# Reading an antibody interface on a cyanobacterial nucleotidyl transferase domain

The surface this antibody Fv covers is mostly helical, with hydrophobic side chains lying among acidic and polar ones. It belongs to a polymerase nucleotidyl transferase domain-containing protein from Cyanobacteriota.

Target sequence: MMKNINEIRQVLSLQKQSLCENYQITEIGIFGSYARGEETEASDIDILVDYETAPTFIMLVELRDYLSQLFGLKVDIVTKNGLKPRIRDRVLSEAIYI

Starting design: VH: EVQLVQSGAEVKKPGASVKVSCKASGYTITYVVIHWVRQAPGQGLEWIGGIAPFYDNTIYRRKFQGRVTMTADTSTSTVYMELSSLRSEDTAVYYCARGVPPPLDYWGQGTLVTVSS VL: DVQVTQSPSSLSASVGDRVTITCRSSQSLSGPPARFRLSWYLHKPGKAPQLLIYEVSKRASGVPDRFSGSGSGTDFTLTISSLQPEDFATYYCMQMDYLRATFGQGTKVEIK

This is the structural model for those sequences.
């Protein structure tokens, strides 16, 4: 069974406040193949986060691992500040925020 | 208004299997994790595993790996836990509980499973 | 394989007493996020368990002010500031390691 962007949004929406409080983030969005509707059963879930005060590297690793366990798929976490210039405009334009 | 209603008590012989159901009302189970926890007589609470219904994703305590199967029917908002190769030590009250924040905030009423020779 | 150990296993107390129960985790919970998913539950025979405290110190809806939680690192406590007749029960701490749950062995609070 293939998960799509709408189901991922529903799961994240239920937990948004807890995730933001516990991981020191202010925004959560989905980008990449799920945001473009191009996902396959093996596709990673690409999560974009933003913050006011930067979370530690350990906080981001724990967020990635938690979401990967929750969805049963590989999850990648990228911060807005961590976007490489080459891809920044594309990612920001396609991102779907929770 | 969130309710988890479990199936009734079961009496089984050693070596058999039991399948306990947990039906949710007041919200869809599709987007939450449902956990199963048991308590044997005179013992504490023991986590068995959990299922995220829409993702077909299950996580089992290692002790139960290979003997437990959790499934879900999202159309009826029901999850199931099946425990096979039953032993007398599996006699317990089995609970389902919702696992979104706050964690394990709503519990089913419990299902007594008795395994007797 | 997180282990969670409660102390004491049982205690006797009178109505009005201050009661403290401790919970020790084999894994440090002082890393970010500092509010690990450490929770406390009340369980009476014939009833489903009831959430009291989540995220170390947050009271669940409807839980009286006499219940409080604290702690960090590996050591956590549940405090009942003034024990009431309805508080005689078994108390469990529970740690979530992502989606995996581990319960302590329980602390039975009995009337003296």
């Amino acid at each position: 069974m293939m998960k799509n962007i709408n189901e991922i949004r529903q799961v994240l929406s239920l937990q948004k406040q807890s995730l933001c409080e516990n991981y020191q983030i202010t925004e959560i969005g989905i980008f990449g193949s799920y945001a473009r509707g191009e996902e396959t059963e093996a596709s990673d879930i690409d999560i974009l986060v933003d913050y006011e005060t930067a979370p530690t590297f350990i906080m981001l690793v724990e967020l990635r691992d938690y979401l990967s366990q929750l969805f049963g798929l590989k999850v990648d976490i990228v911060t807005k500040n961590g976007l490489k210039p080459r891809i920044r405009d594309r990612v920001l334009s396609e991102a779907i925020y929770i | 208004e969130v309710q988890l209603v479990q199936s009734g008590a079961e009496v089984k012989k050693p070596g058999a299997s039991v399948k306990v159901s947990c039906k949710a009302s007041g919200y869809t189970i599709t987007y939450v994790v449902i956990h199963w926890v048991r308590q044997a007589p005179g013992q504490g609470l023991e986590w068995i595993g959990g299922i995220a219904p829409f993702y077909d994703n299950t996580i089992y305590r290692r002790k139960f790996q290979g003997r437990v199967t959790m499934t879900a029917d999202t159309s009826t908002s029901t999850v199931y836990m099946e425990l096979s190769s039953l032993r007398s030590e599996d006699t317990a009250v089995y609970y389902c509980a919702r696992g979104v924040p706050p964690p394990l905030d709503y519990w089913g009423q419990g299902t007594l499973v008795t395994v007797s020779s | 394989d997180v282990q969670v150990t409660q102390s004491p296993s049982s205690l006797s107390a009178s109505v009005g007493d201050r009661v403290t129960i401790t919970c020790r985790s084999s894994q440090s919970l002082s890393g970010p996020p500092a509010r690990f998913r450490l929770s406390w539950y009340l369980h009476k025979p014939g009833k489903a368990p009831q959430l009291l405290i989540y995220e170390v110190s947050k009271r669940a809806s409807g839980v009286p002010d006499r219940f409080s939680g604290s702690g960090s690192g590996t050591d956590f406590t549940l405090t009942i500031s003034s024990l009431q007749p309805e508080d005689f029960a078994t108390y469990y701490c529970m740690q979530m390691d992502y989606l995996r749950a581990t319960f302590g062995q329980g602390t039975k609070v009995e009337i003296k």

All structures and binding effects here are computed predictions, not laboratory observations. Numbering runs sequentially along each chain, without an antibody scheme. Binder residues carry VH or VL, and unprefixed residues are the target's. Each variant is compared with the incumbent, the best design so far.

## VL Y98→R

Can arginine stand in for this CDR-L3 tyrosine? Predicted affinity decreases. The tyrosine rests against E62, D65 and Y66. A positive charge might seem suited to those acidic neighbors, yet the variant cannot be placed reliably on the target, suggesting that the ring's packing matters more.

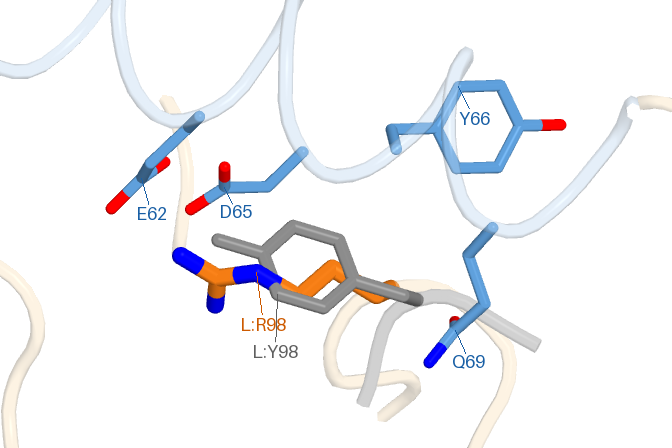
VL Y98→R beside E62, D65 and Y66, with the old side chain gray, the new one orange and target residues blue. Dashes in these pictures mark polar contacts in a single prediction; the text goes by what most predictions agree on, which may be fewer bonds.

## VH F54→E

What does glutamate do in place of this CDR-H2 phenylalanine? The calculation disfavors it. The ring covers M1, K3 and E7, whereas the variant has no dependable binding geometry. Glutamate could pair with K3, but it probably sacrifices packing and may repel E7.

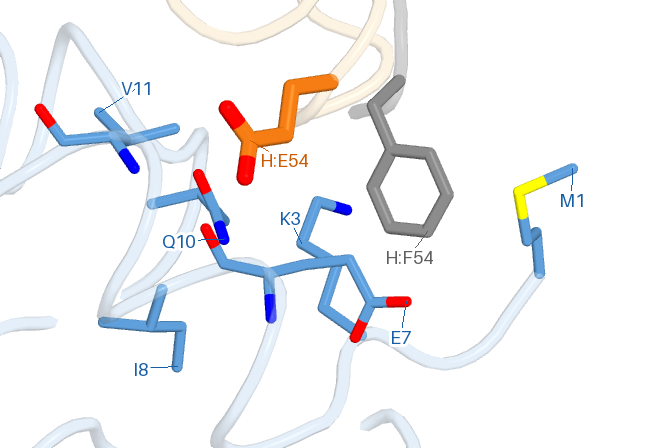
VH F54→E, laid onto the incumbent's pose, near M1, K3 and E7.

## VH Y31→D

How does aspartate fare at this CDR-H1 position? It makes a poorer predicted binder. Tyrosine lies across E7, Q10 and V11, and with aspartate the docking becomes uncertain. A short acid plausibly covers too little of V11 while bringing like charge toward E7.

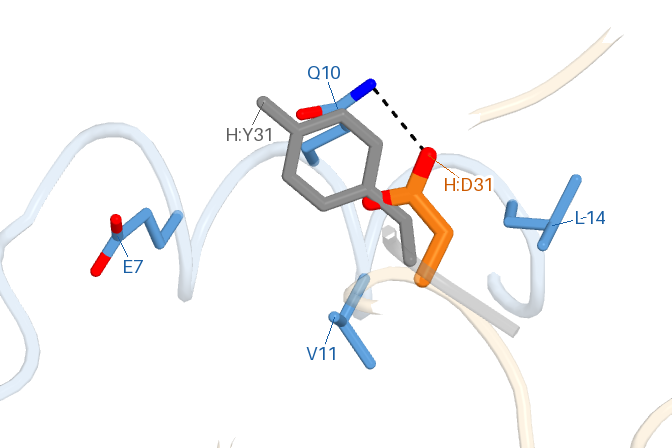
VH Y31→D with E7, Q10 and V11.

## VH Y31→F

And if the same tyrosine loses only its hydroxyl? Predicted affinity is about unchanged, and the starting design remains the incumbent. Phenylalanine keeps the contacts with E7, Q10 and V11, although VL P32 loses touch with I58. Set beside the aspartate result, this points to the ring as the useful part.

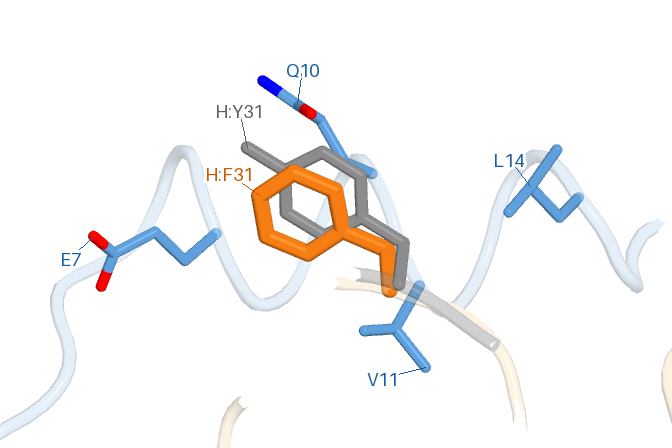
VH Y31→F with E7, Q10 and V11.

## VL Y98→S

Does a hydroxyl on a small side chain serve in CDR-L3? Serine is disfavored by the calculation. No reliable pose emerges, and serine is likely too short to span E62, D65 and Y66. Both replacements tried here remove the aromatic face, which may be their shared cost.

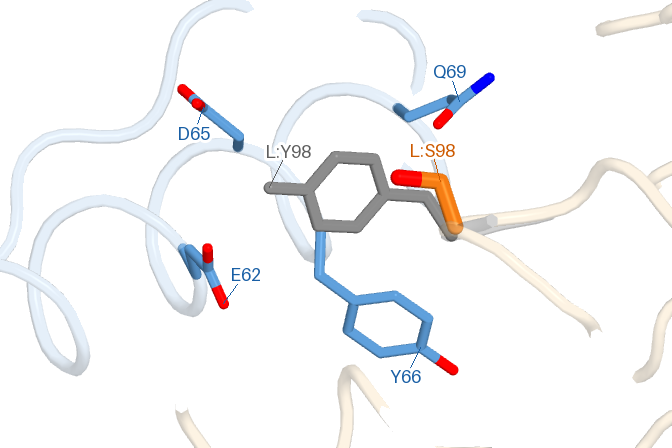
VL Y98→S near E62, D65 and Y66.

## VL P33→S

What follows when this CDR-L1 proline becomes serine? Predicted affinity increases, and the variant becomes the incumbent. Proline leans on N22, while serine instead hydrogen-bonds to E62. A hydroxyl is a natural donor for a carboxylate, and that bond apparently outweighs the lost packing, including that of VL P32 on I58.

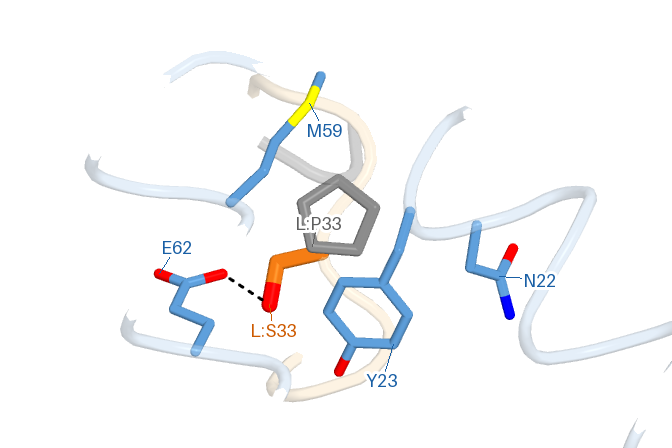
VL P33→S among N22, Y23, M59 and E62.

## VL L99→Q

Is glutamine a match for this CDR-L3 leucine? Predicted affinity decreases sharply. Leucine nestles against Y66, Q69 and L70, and its backbone hydrogen-bonds to Q69. The variant finds no convincing placement, probably because a polar amide suits this largely nonpolar patch badly.

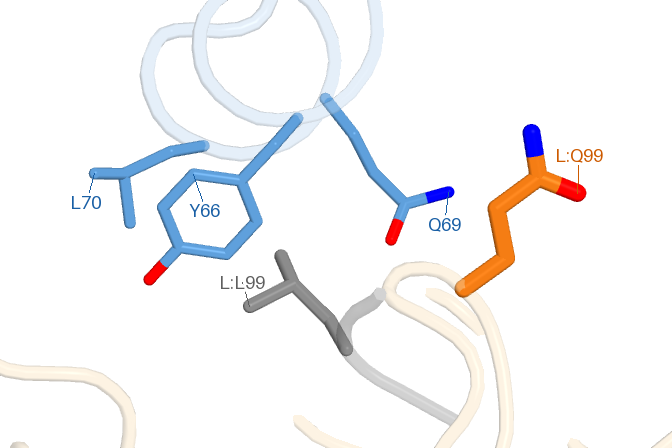
VL L99→Q, laid onto the incumbent's pose, beside Y66, Q69 and L70.

## VL A34→F

What does an aromatic ring do at this CDR-L1 alanine? The calculation has no clear preference, so alanine stays. Alanine touches N22 and Y23, while phenylalanine touches Y23 and Y66. The extra bulk seems merely to trade one neighbor for another.

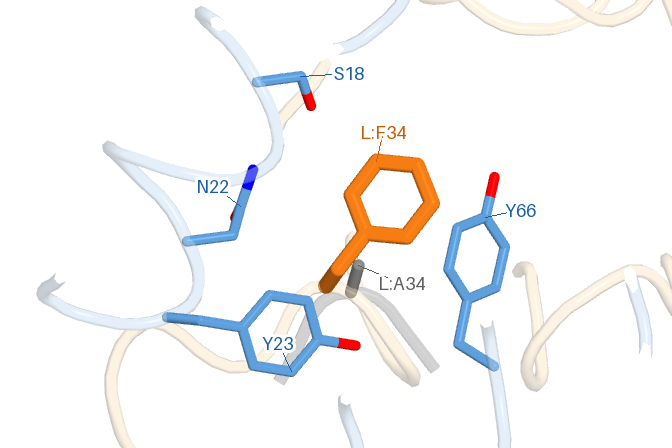
VL A34→F near N22, Y23 and Y66.

## VH V32→T

Does swapping a methyl for a hydroxyl matter in CDR-H1? The variant is a far poorer predicted binder. Valine only grazes L14, and threonine leaves the complex poorly defined. So slight a contact does not explain the loss, though valine might help hold the loop's shape.

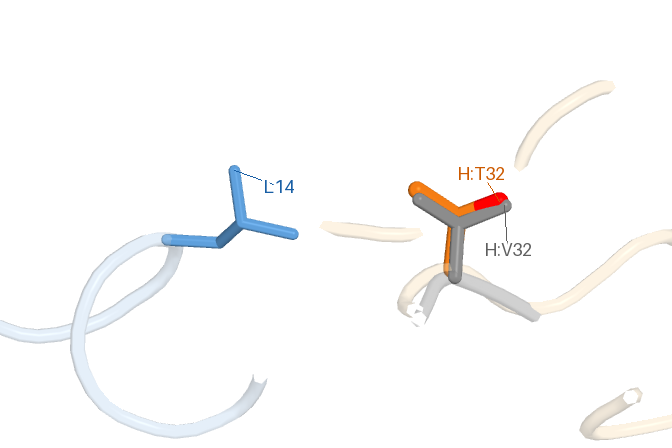
VH V32→T beside L14.

## VH Y55→F

How does this CDR-H2 ring behave without its hydroxyl? The replacement is favored by the calculation and joins VL S33 in the incumbent. Tyrosine contacts K3 and F71. Phenylalanine keeps both, reaches V11 and makes a backbone hydrogen bond to K3, while VH Y31 gains a hydrogen bond to E7. The less polar ring may settle more readily among hydrophobic neighbors.

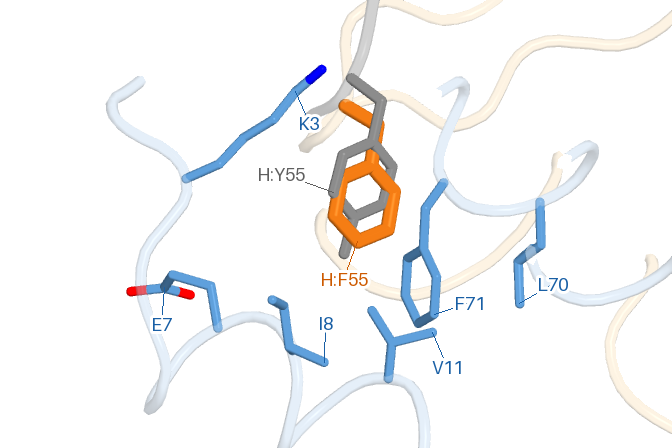
VH Y55→F among K3, V11 and F71.

## VL S33→P

What if proline returns to CDR-L1 in this new setting? Predicted affinity decreases, so serine is kept. Proline now sits against Y23, and the position's hydrogen bond to E62 disappears. Comparisons in both directions thus support a donor here, although proline's backbone rigidity could also contribute.

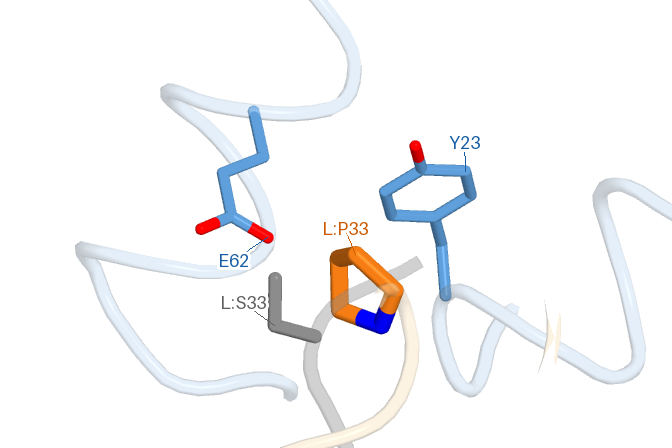
VL S33→P with Y23 and E62.

## VL R100→N

Can asparagine take over from this CDR-L3 arginine? It gives a poorer predicted binder. Either residue only brushes Q69, so direct contacts leave the result unexplained. Losing positive charge near an acidic surface is one possible cause.

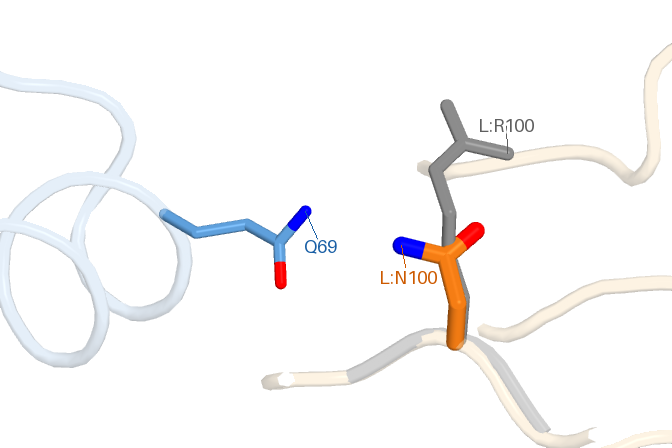
VL R100→N beside Q69.

## VL L99→I

Are leucine and its isomer interchangeable in CDR-L3? The calculation disfavors isoleucine. It retains the backbone bond to Q69 and the packing against Q69 and L70, but loses Y66. Elsewhere, VH F54 moves from K3 and E7 toward V11, L70 and F71, and VH F55 loses V11. Taken with the glutamine result, this suggests that the site needs leucine's shape as well as its hydrophobicity.

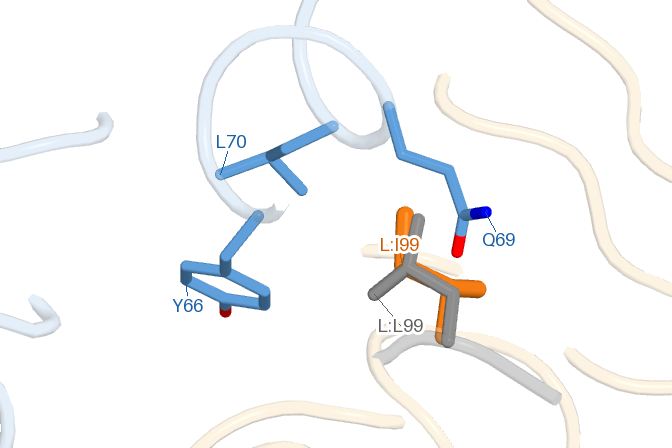
VL L99→I with Y66, Q69 and L70.

## VH I59→T

What happens with threonine at this CDR-H2 isoleucine? Predicted affinity decreases. Isoleucine presses on Q69, whereas threonine makes no lasting target contact. VL Y98 picks up Q69, but VL L99 loses its backbone bond to it. The isoleucine may therefore help position Q69 for the light chain.

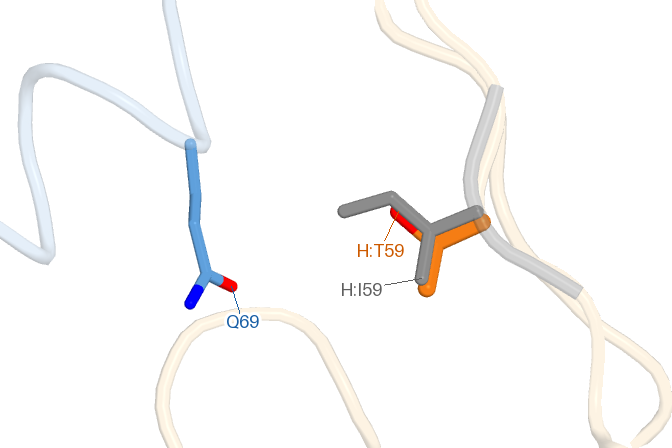
VH I59→T beside Q69.

## VH A52→L

How does a longer aliphatic side chain fare at this CDR-H2 alanine? The variant is a better predicted binder and takes over as incumbent. Alanine scarcely reaches L70, while leucine packs against both V11 and L70, plausibly filling a hydrophobic gap. VH F55 adds contacts with E7 and I8, and VH N57 with F71, although VH Y31 gives up its hydrogen bond to E7.

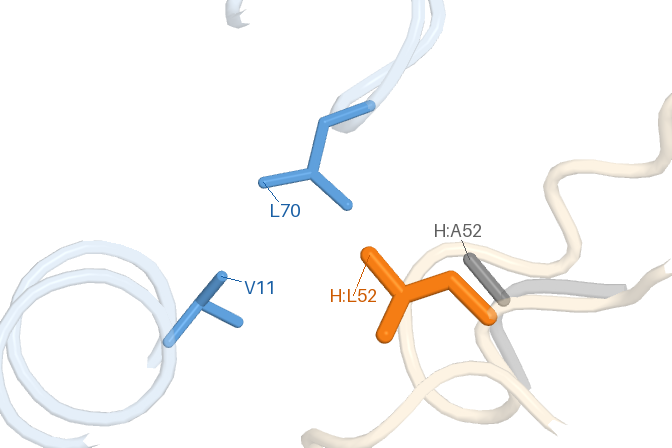
VH A52→L with V11 and L70.

## VL R37→Q

What changes when this CDR-L1 arginine becomes glutamine? Predicted affinity stays about level, and arginine is retained. Arginine lies against N22 and hydrogen-bonds to it, while glutamine makes only a glancing contact. That bond seems to be worth little, perhaps because water can satisfy the same groups.

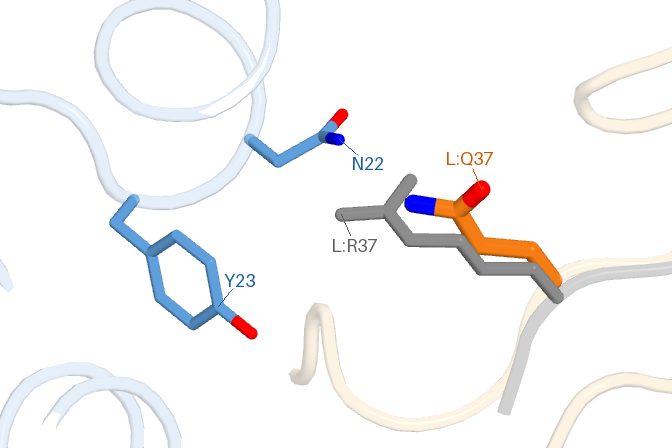
VL R37→Q near N22 and Y23.

## VH N57→K

How does lysine compare with this CDR-H2 asparagine? It is strongly disfavored by the calculation. Asparagine hydrogen-bonds to the backbone of Q69 and L70 and touches F71, whereas lysine merely rests on Q69. VL A34 also loses its packing on N22 and Y23 and its backbone bond to E62. New contacts of VL F36 with N22 and VL Y98 with Q69 evidently do not compensate. The short amide probably fits the target backbone in a way that a long, flexible cation cannot.

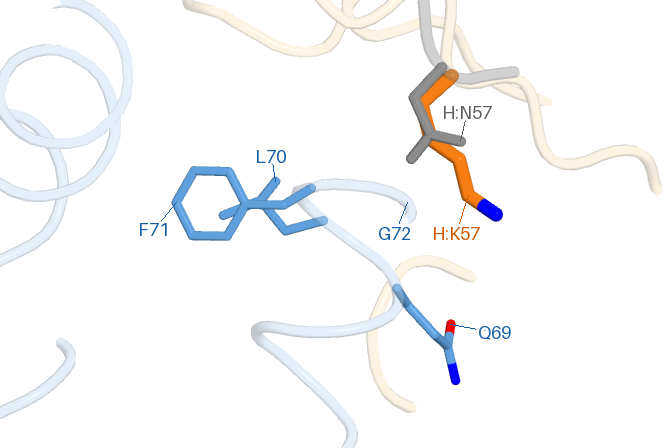
VH N57→K beside Q69, L70, F71 and G72.

## VH A52→L / VH Y55→F / VL P33→S

The design carrying these three replacements is the best of the series, and a far better predicted binder than the start.

Final design: VH: EVQLVQSGAEVKKPGASVKVSCKASGYTITYVVIHWVRQAPGQGLEWIGGILPFFDNTIYRRKFQGRVTMTADTSTSTVYMELSSLRSEDTAVYYCARGVPPPLDYWGQGTLVTVSS VL: DVQVTQSPSSLSASVGDRVTITCRSSQSLSGPSARFRLSWYLHKPGKAPQLLIYEVSKRASGVPDRFSGSGSGTDFTLTISSLQPEDFATYYCMQMDYLRATFGQGTKVEIK

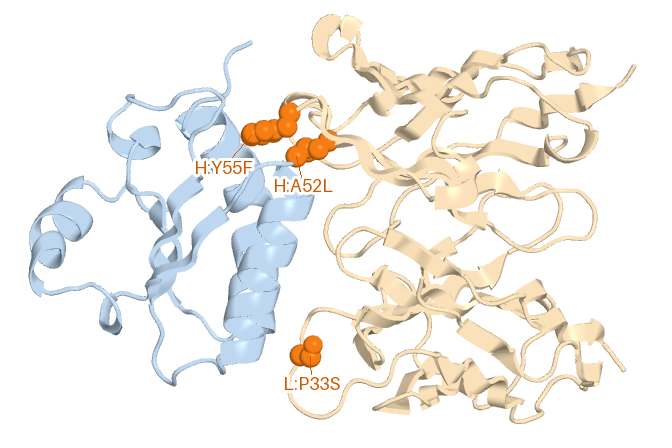
The whole final complex, with the target pale blue, the binder pale orange, and VH L52, VH F55 and VL S33 as orange spheres.

What, then, does this target want from a binder? Around V11, L70 and F71, the predictions favor nonpolar bulk from VH L52 and VH F55, flanked by aromatic rings at VH 31 and VH 54 near E7. Along the stretch from E62 to L70, they favor a small hydrogen-bond donor at VL 33, tyrosine at VL 98, leucine at VL 99, isoleucine at VH 59 and a backbone-binding asparagine at VH 57.

They argue against exchanging the interface rings for charged or small residues, making VL L99 or VH I59 polar, altering the branching of VL L99, or placing lysine at VH 57. VH V32 and VL R100 are also worth keeping despite their faint contacts, while VL 34 and VL 37 appear more tolerant, at least of the replacements tried.